The binder covered a patch on an ABM domain-containing protein where helices, strands and a loop came together. The patch offered nonpolar and aromatic side chains, along with a stretch rich in acidic and polar ones. The binder was a nanobody with three binding loops, CDR1, CDR2 and CDR3.

Target sequence: MSNIVELASFYLKKEVSLPDFFQVSDKFNSEFLSVQKGYISRKLLVNGEKWLDLVIWETMEDAQNAVKEFYNSKPALEYASFMLENEGDLLHFSVQKSY

Starting nanobody: QVQLVESGGGLVQAGGSLRLSCAVSGRSFNKYIIGWFRQAPGKEREFVAGIIVVLNITYVADSAKGRFTISRDNAKNSVYLQMDSLKPEDTALYYCAARPLFVAKPGQEPEGYAYWGQGTQVTVSS

In silico complex, binder last:
Amino acid sequence: MSNIVELASFYLKKEVSLPDFFQVSDKFNSEFLSVQKGYISRKLLVNGEKWLDLVIWETMEDAQNAVKEFYNSKPALEYASFMLENEGDLLHFSVQKSY
Amino acid sequence: QVQLVESGGGLVQAGGSLRLSCAVSGRSFNKYIIGWFRQAPGKEREFVAGIIVVLNITYVADSAKGRFTISRDNAKNSVYLQMDSLKPEDTALYYCAARPLFVAKPGQEPEGYAYWGQGTQVTVSS
């Protein structure tokens, strides 16, 4: 089990096509996330209109470095362009126990 | 609505130091990336430094690396720009600005910043 759980929550812009969103999500994963140091896994989740990126990282340093690089990554910014700009949150948790 | 108020500008001799402050009020301080920009007369606004407040992750422009440091004080809802080893070319009107976390613009692009202060003048004499 990974040491760090990242939870990035957001809402999509109203006119977003889900197939288009999934295409930019796939590109973001393959071109940005999967090549970051310490990346372990990702689940893209939804409940109603609220979306959640759940990302597992090896260390807090790796997670924070990836956040820093996010804003310099073309596929990451393209992915972000589908989101409502004022409604996002970003949290990181250290795994204490796994069952 | 977010409001930003800069302070700490002034006249300083080359080699000196100044500390700029950006007081942020309104919505939650931790929901923003705060950037410092500067603009000399006749020039475009130039990114100087930025901070992802919630994570305390900082960026500093190449022109300022090693000389300027950006930091936060969550208790005062403030961001600081410590400017050391100042040069005459650092003379400019300095702005702080705020952007939400998930804006699809690079961190140094002024177009990604929705809220701007009115600026504080920094003048560095030879």

Residues were numbered sequentially along each chain, not by an antibody scheme. All structures and effects on binding were computed, not measured.

At the start, CDR2 lay against target Gln64, Val67, Lys68 and Tyr71 and reached Leu90 and His92. CDR3 extended from target Tyr71 and Leu77 to the loop around Glu85, while CDR1 touched target Tyr71 and Asn86.

The first candidate swapped binder Phe102 to His, which was predicted to leave binding about the same. In CDR3, phenylalanine rested against target Phe10, Met83, Gly88 and Asp89. Histidine kept Phe10 and Met83, met Glu85 and hydrogen-bonded to the backbone of target Ser9 and Glu87. Polar contacts may have offset lost nonpolar ones. Phenylalanine stayed.

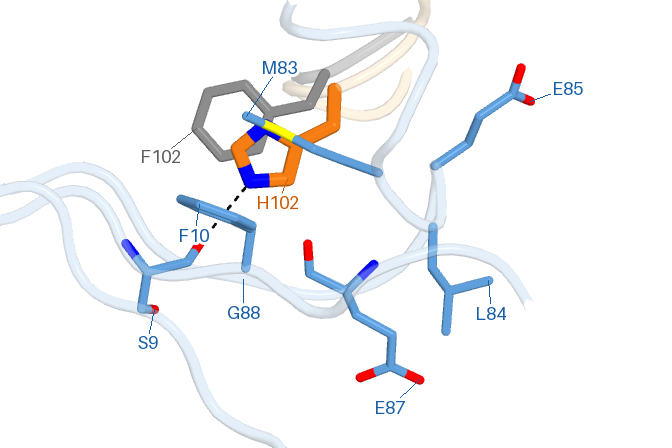
Binder Phe102 to His is shown with the old side chain gray, the new one orange, and target residues including Ser9, Phe10, Met83 and Glu87 blue. Each close-up shows one of several predicted models, with close polar atoms joined by dashes; the description keeps to bonds found in a majority of the models.

With Val54 to Leu, Tyr59 to Lys and Gly107 to Lys, the binder was predicted to rank far below the starting design. Tyr59 had lain against target Lys68 and bonded to its backbone, while Val54 and Gly107 grazed target Leu90 and Tyr71, respectively. No reliable pose emerged. Added positive charge near Lys68 may have been unfavorable, but no single swap could be blamed, and all were dropped.

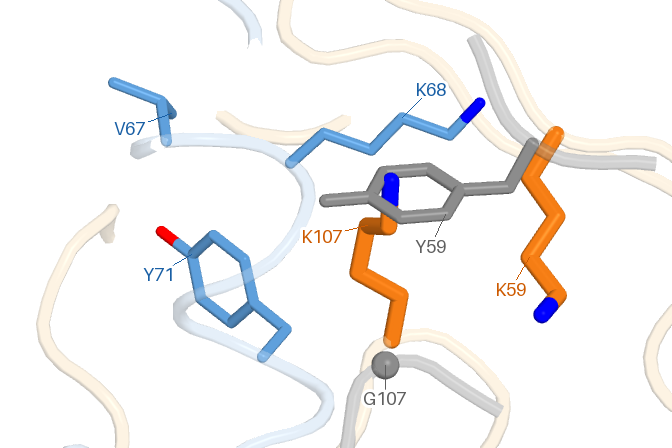
Binder Tyr59 to Lys and Gly107 to Lys appear with target Val67, Lys68 and Tyr71.

Swapping binder Ala104 to Gly seemed to help predicted binding greatly. Alanine had pressed on target Ser81, whereas glycine only brushed Leu77, Ala80 and Ser81. Binder Gly107 gained a backbone-to-backbone hydrogen bond with target Tyr71, although binder Phe102 left target Phe10. Losing a methyl group and gaining flexibility may have let CDR3 settle against the helices. This became the best design so far.

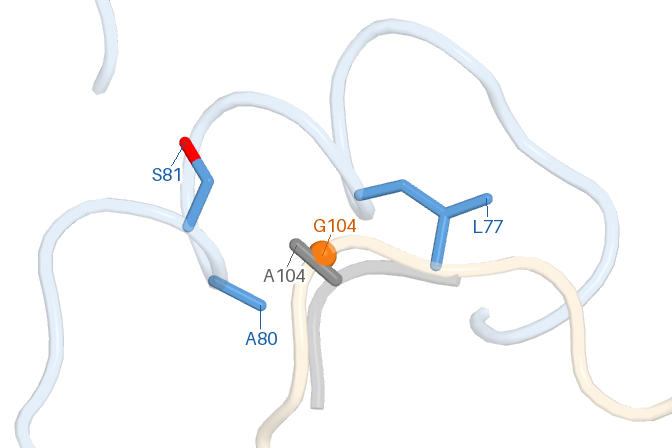
Binder Ala104 to Gly appears with target Leu77, Ala80 and Ser81.

Against that design, binder Val54 to Thr with Lys105 to Leu gave stronger predicted binding. In CDR2, threonine kept a light touch on target Leu90 and added one on Leu91. In CDR3, either residue at 105 merely skimmed target Leu77. These faint contacts did not explain the gain. Both swaps were kept.

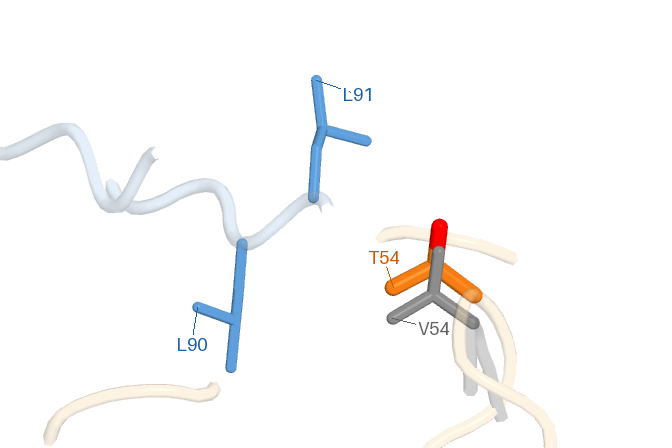
Binder Val54 to Thr appears with target Leu90 and Leu91.

Changing binder Leu55 to Lys was predicted to compromise binding severely. This CDR2 leucine had nestled among target Val67, Leu90, Leu91 and His92, and with lysine the binder could not be placed reliably. A largely nonpolar site presumably could not repay the cost of stripping water from a charge. Leucine stayed.

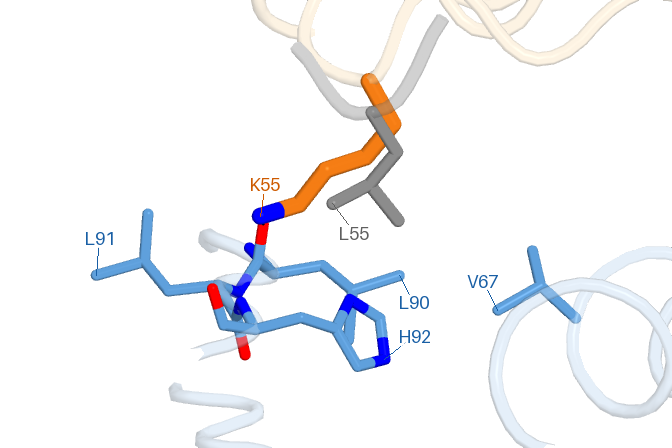
Binder Leu55 to Lys appears with target Val67, Leu90, Leu91 and His92.

With Gly107 to Val, the binder was predicted to rank above the best design so far. The backbone hydrogen bond to target Tyr71 gave way to packing against the same residue. Elsewhere, binder Leu55 and Phe102 lost their packing with target Leu90 and Phe70, respectively. A compact nonpolar group against the tyrosine apparently outweighed these losses, and valine was carried forward.

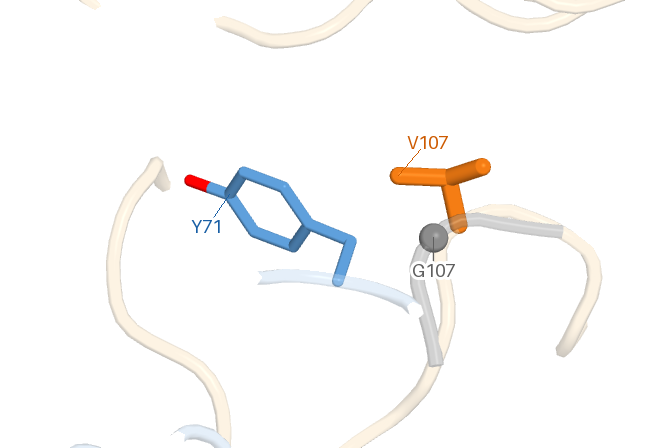
Binder Gly107 to Val appears with target Tyr71.

Binder Glu109 to Asp seemed neutral for predicted binding. The swap shortened an acidic CDR3 side chain that made no lasting target contact in either form. It was not kept.

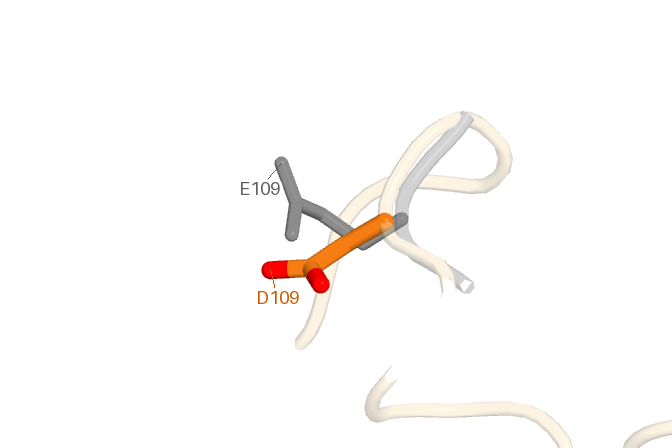
Binder Glu109 to Asp is shown, with no target residue near enough to draw.

Compared with the best design so far, binder Arg99 to Leu was predicted to bind far more weakly. Arginine had only grazed target Tyr71, and leucine made no stable contact. However, binder Leu101 lost its backbone hydrogen bond to Tyr71, suggesting that arginine helped hold CDR3 in shape. Arginine stayed.

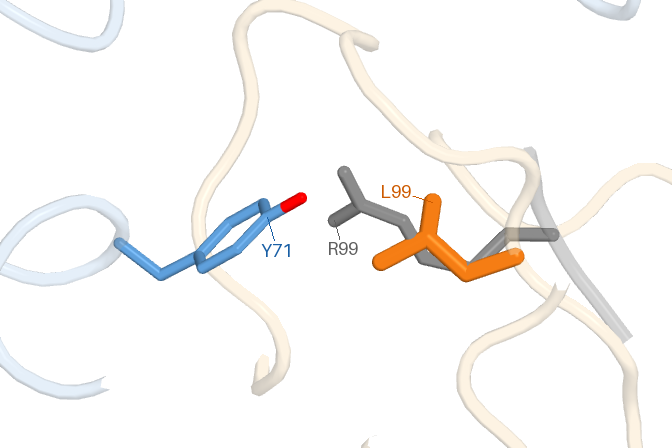
Binder Arg99 to Leu appears with target Tyr71.

Together, binder Lys31 to Arg, Tyr32 to Leu and Pro100 to Gly were predicted to improve binding. In CDR1, where lysine had made no lasting contact, arginine lay against target Asp89 and formed a salt bridge. Position 32 stayed off the target. In CDR3, proline's packing against target Glu85 became a light touch on Asn86. This candidate alone could not apportion the credit, and all three swaps were kept.

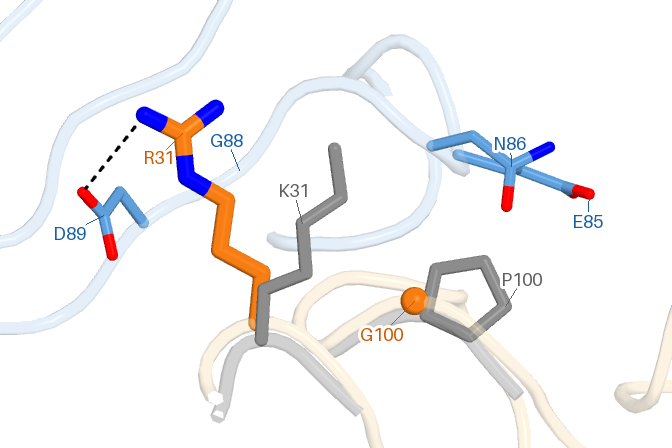
Binder Lys31 to Arg and Pro100 to Gly appear with target Glu85, Asn86, Gly88 and Asp89.

With Ile52 to Val, the binder was expected to rank alongside the best design so far. The shorter CDR2 side chain scarcely reached target Tyr71, against which isoleucine had packed. Other binder residues around that ring perhaps made the loss tolerable. Isoleucine stayed.

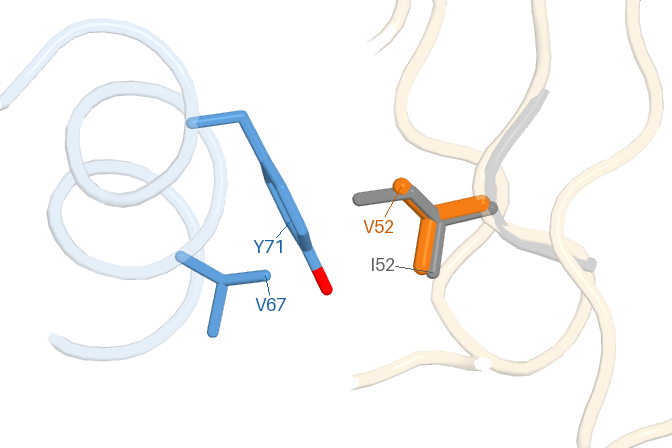
Binder Ile52 to Val appears with target Val67 and Tyr71.

Returning binder Leu105 to Lys seemed to make no difference to predicted binding. Both side chains only brushed target Tyr71 and Leu77. This hinted that binder Thr54 had mattered more in the earlier paired swap, although the design had since changed. Leucine was retained.

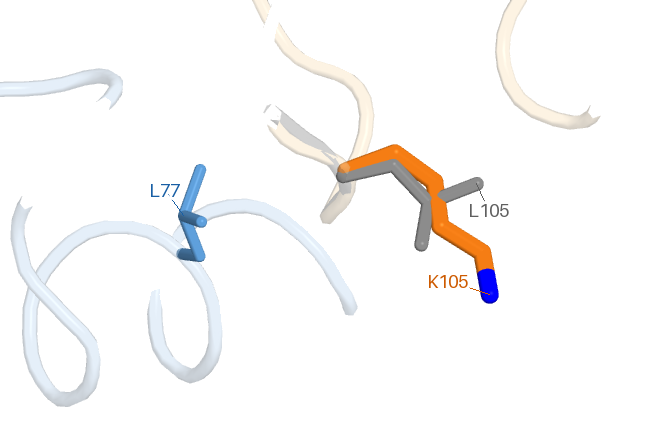
Binder Leu105 to Lys appears with target Leu77.

Against the best design so far, binder Arg27 to Ser with Val107 to Phe gave weaker predicted binding. Serine lost the CDR1 hydrogen bond to the backbone of target Asn86. Phenylalanine still lay against target Tyr71, but binder Tyr59 no longer did, while binder Leu55 regained target Leu90. The lost bond, crowding around Tyr71, or both could have been responsible. Neither swap was kept.

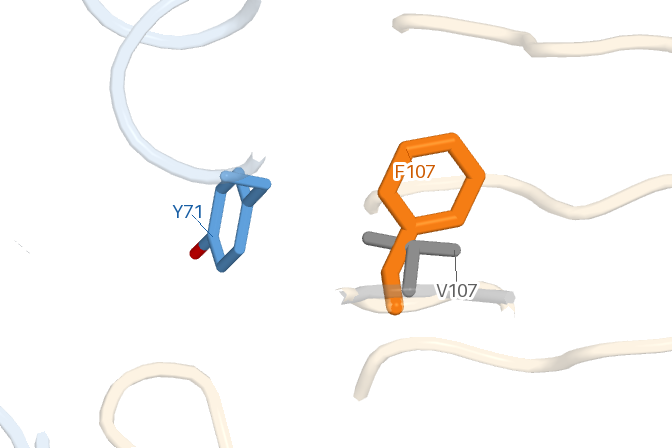
Binder Val107 to Phe appears with target Tyr71.

Combining binder Arg27 to Phe, Arg99 to His and Phe102 to Gln was predicted to compromise binding badly. Position 27 traded its hydrogen bond to target Asn86 for packing, and position 99 shifted its faint contact from target Tyr71 to Asn86. Glutamine kept target Met83 but lost Ala8 and Gly88. Binder Tyr115 gained a hydrogen bond to Asn86, yet binder Arg31 and Leu101 stopped packing against target Asp89, as did binder Tyr59 against Tyr71. The disruption could not be traced to one swap, and all were discarded.

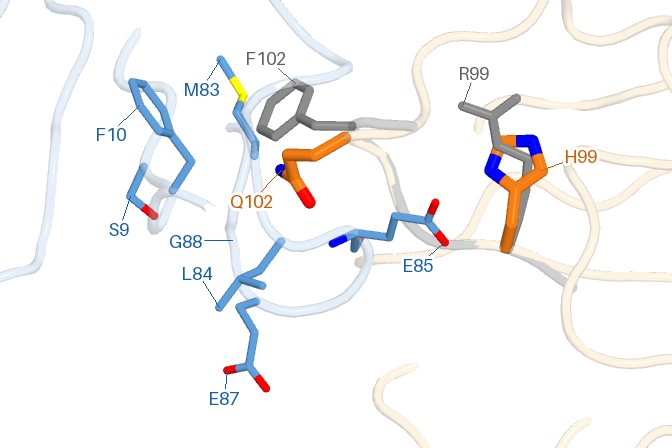
Binder Phe102 to Gln and Arg99 to His appear with target residues including Phe10, Met83, Glu85 and Gly88.

With Arg31 to Lys and Leu105 to Lys, the binder was expected to rank level with the best design so far. Lys31 rested against target Asp89 without the salt bridge, and position 105 still skimmed target Tyr71 and Leu77. The bridge therefore looked dispensable, pointing to binder Leu32, Gly100 or both as the source of the earlier gain. Neither swap was adopted.

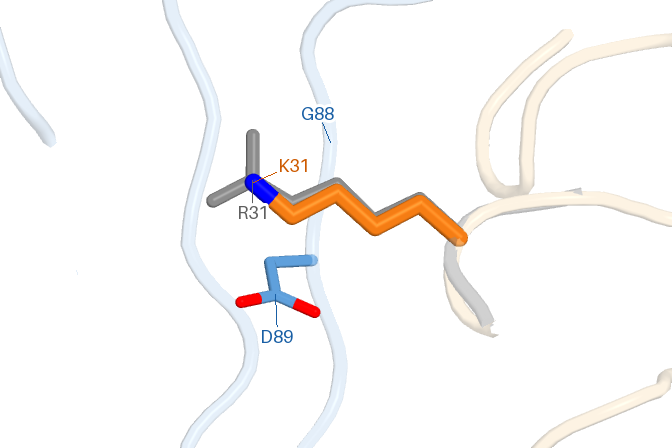
Binder Arg31 to Lys appears with target Gly88 and Asp89.

Binder Glu109 to Ser appeared neutral for modelled binding. Neither residue held a target contact, so the charge seemed unimportant. Binder Tyr59 lost its packing against target Tyr71 at no evident cost. Glutamate stayed.

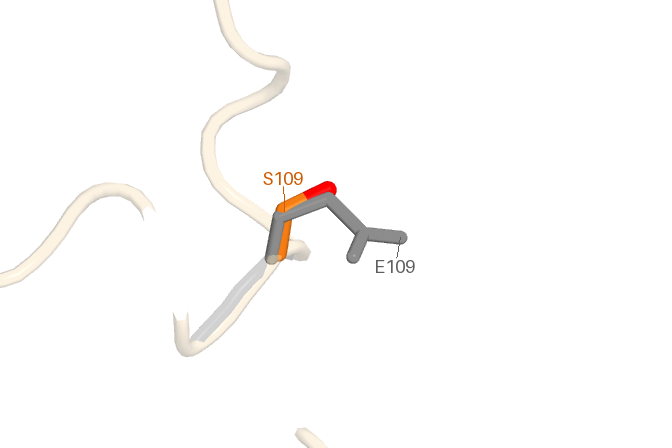
Binder Glu109 to Ser is shown, with no target residue near enough to draw.

Relative to the best design so far, binder Ile52 to Val with Glu109 to Asn was predicted to be equivalent. Valine again loosened contact with target Tyr71, and position 109 remained off the target. Binder Arg99 and Phe102 gained packing against target Tyr71 and Phe70, respectively, without net benefit. Both swaps were left behind.

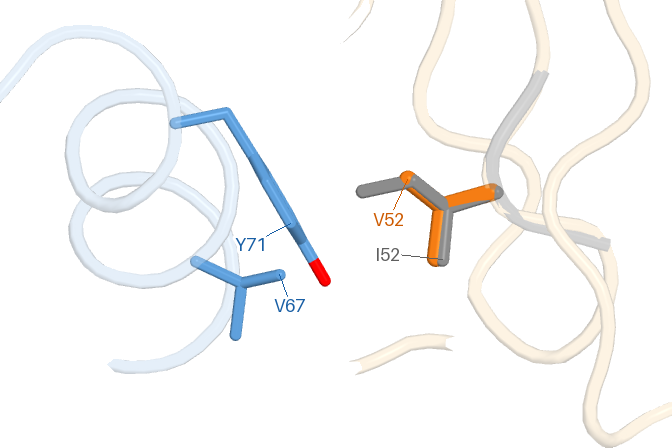
Binder Ile52 to Val appears with target Val67 and Tyr71.

Swapping binder Tyr115 to His was predicted to leave binding much as it was. This CDR3 tyrosine had only grazed target Asn86, so little was apparently lost when histidine made no lasting contact. Tyrosine stayed.

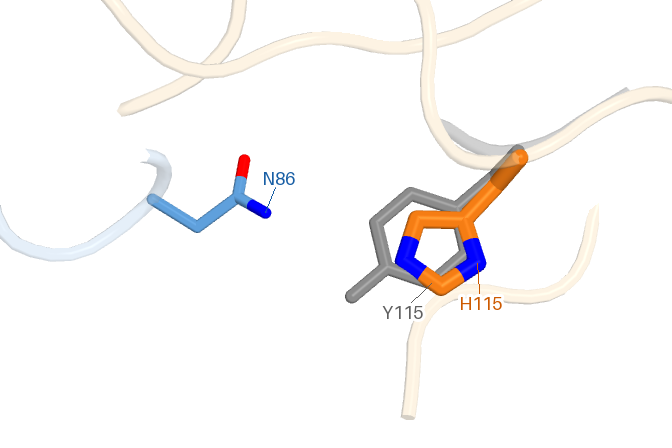
Binder Tyr115 to His appears with target Asn86.

With Thr54 to Ser, the binder was predicted to rank alongside the best design so far. Both small hydroxyl-bearing residues lightly touched target Leu90, suggesting that threonine's methyl group added little. Threonine was retained.

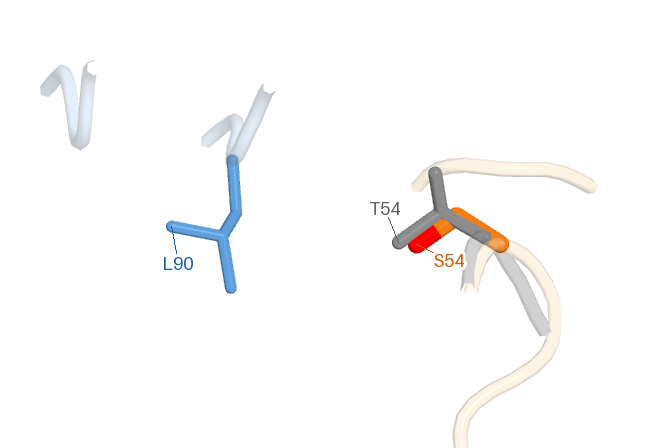
Binder Thr54 to Ser appears with target Leu90.

The best design overall carried Lys31 to Arg, Tyr32 to Leu, Val54 to Thr, Pro100 to Gly, Ala104 to Gly, Lys105 to Leu and Gly107 to Val. It was predicted to bind far better than the starting nanobody, with a confidently modelled interface.

Final nanobody: QVQLVESGGGLVQAGGSLRLSCAVSGRSFNRLIIGWFRQAPGKEREFVAGIIVTLNITYVADSAKGRFTISRDNAKNSVYLQMDSLKPEDTALYYCAARGLFVGLPVQEPEGYAYWGQGTQVTVSS

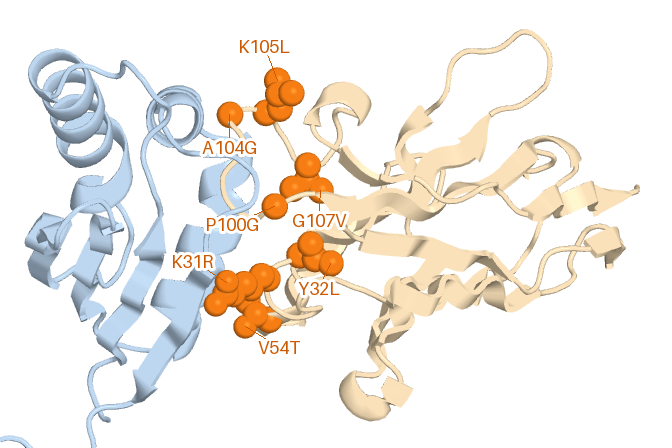
The final complex is shown with the target pale blue, the binder pale orange, and side chains that differ from the start as orange spheres.

Taken together, the predictions favored a binder that surrounded target Tyr71 with nonpolar and aromatic side chains, here Ile33, Ile52, Tyr59 and Val107, backed by a backbone hydrogen bond from Leu101. In CDR2, nonpolar Leu55 covered target Val67 and His92, while Ile57, Thr58 and Tyr59 held target Lys68. Near the target loop, the favored designs had a ring at binder position 102, either Phe or His, against target Met83, and kept binder Arg27 bonded to the backbone of target Asn86.

The predictions also favored binder residues that probably shaped the loops: Arg99, Gly104 and, as an unseparated pair, Leu32 and Gly100. A small hydroxyl-bearing residue suited binder position 54, either Arg or Lys served at 31, and positions 52, 105, 109 and 115 tolerated the swaps tried. The clearest things to avoid were lysine at 55 and leucine in place of Arg99. Lysines at 59 and 107, a bulky ring at 107, glutamine at 102 and loss of Arg27 were also disfavored, though each was seen only alongside other swaps.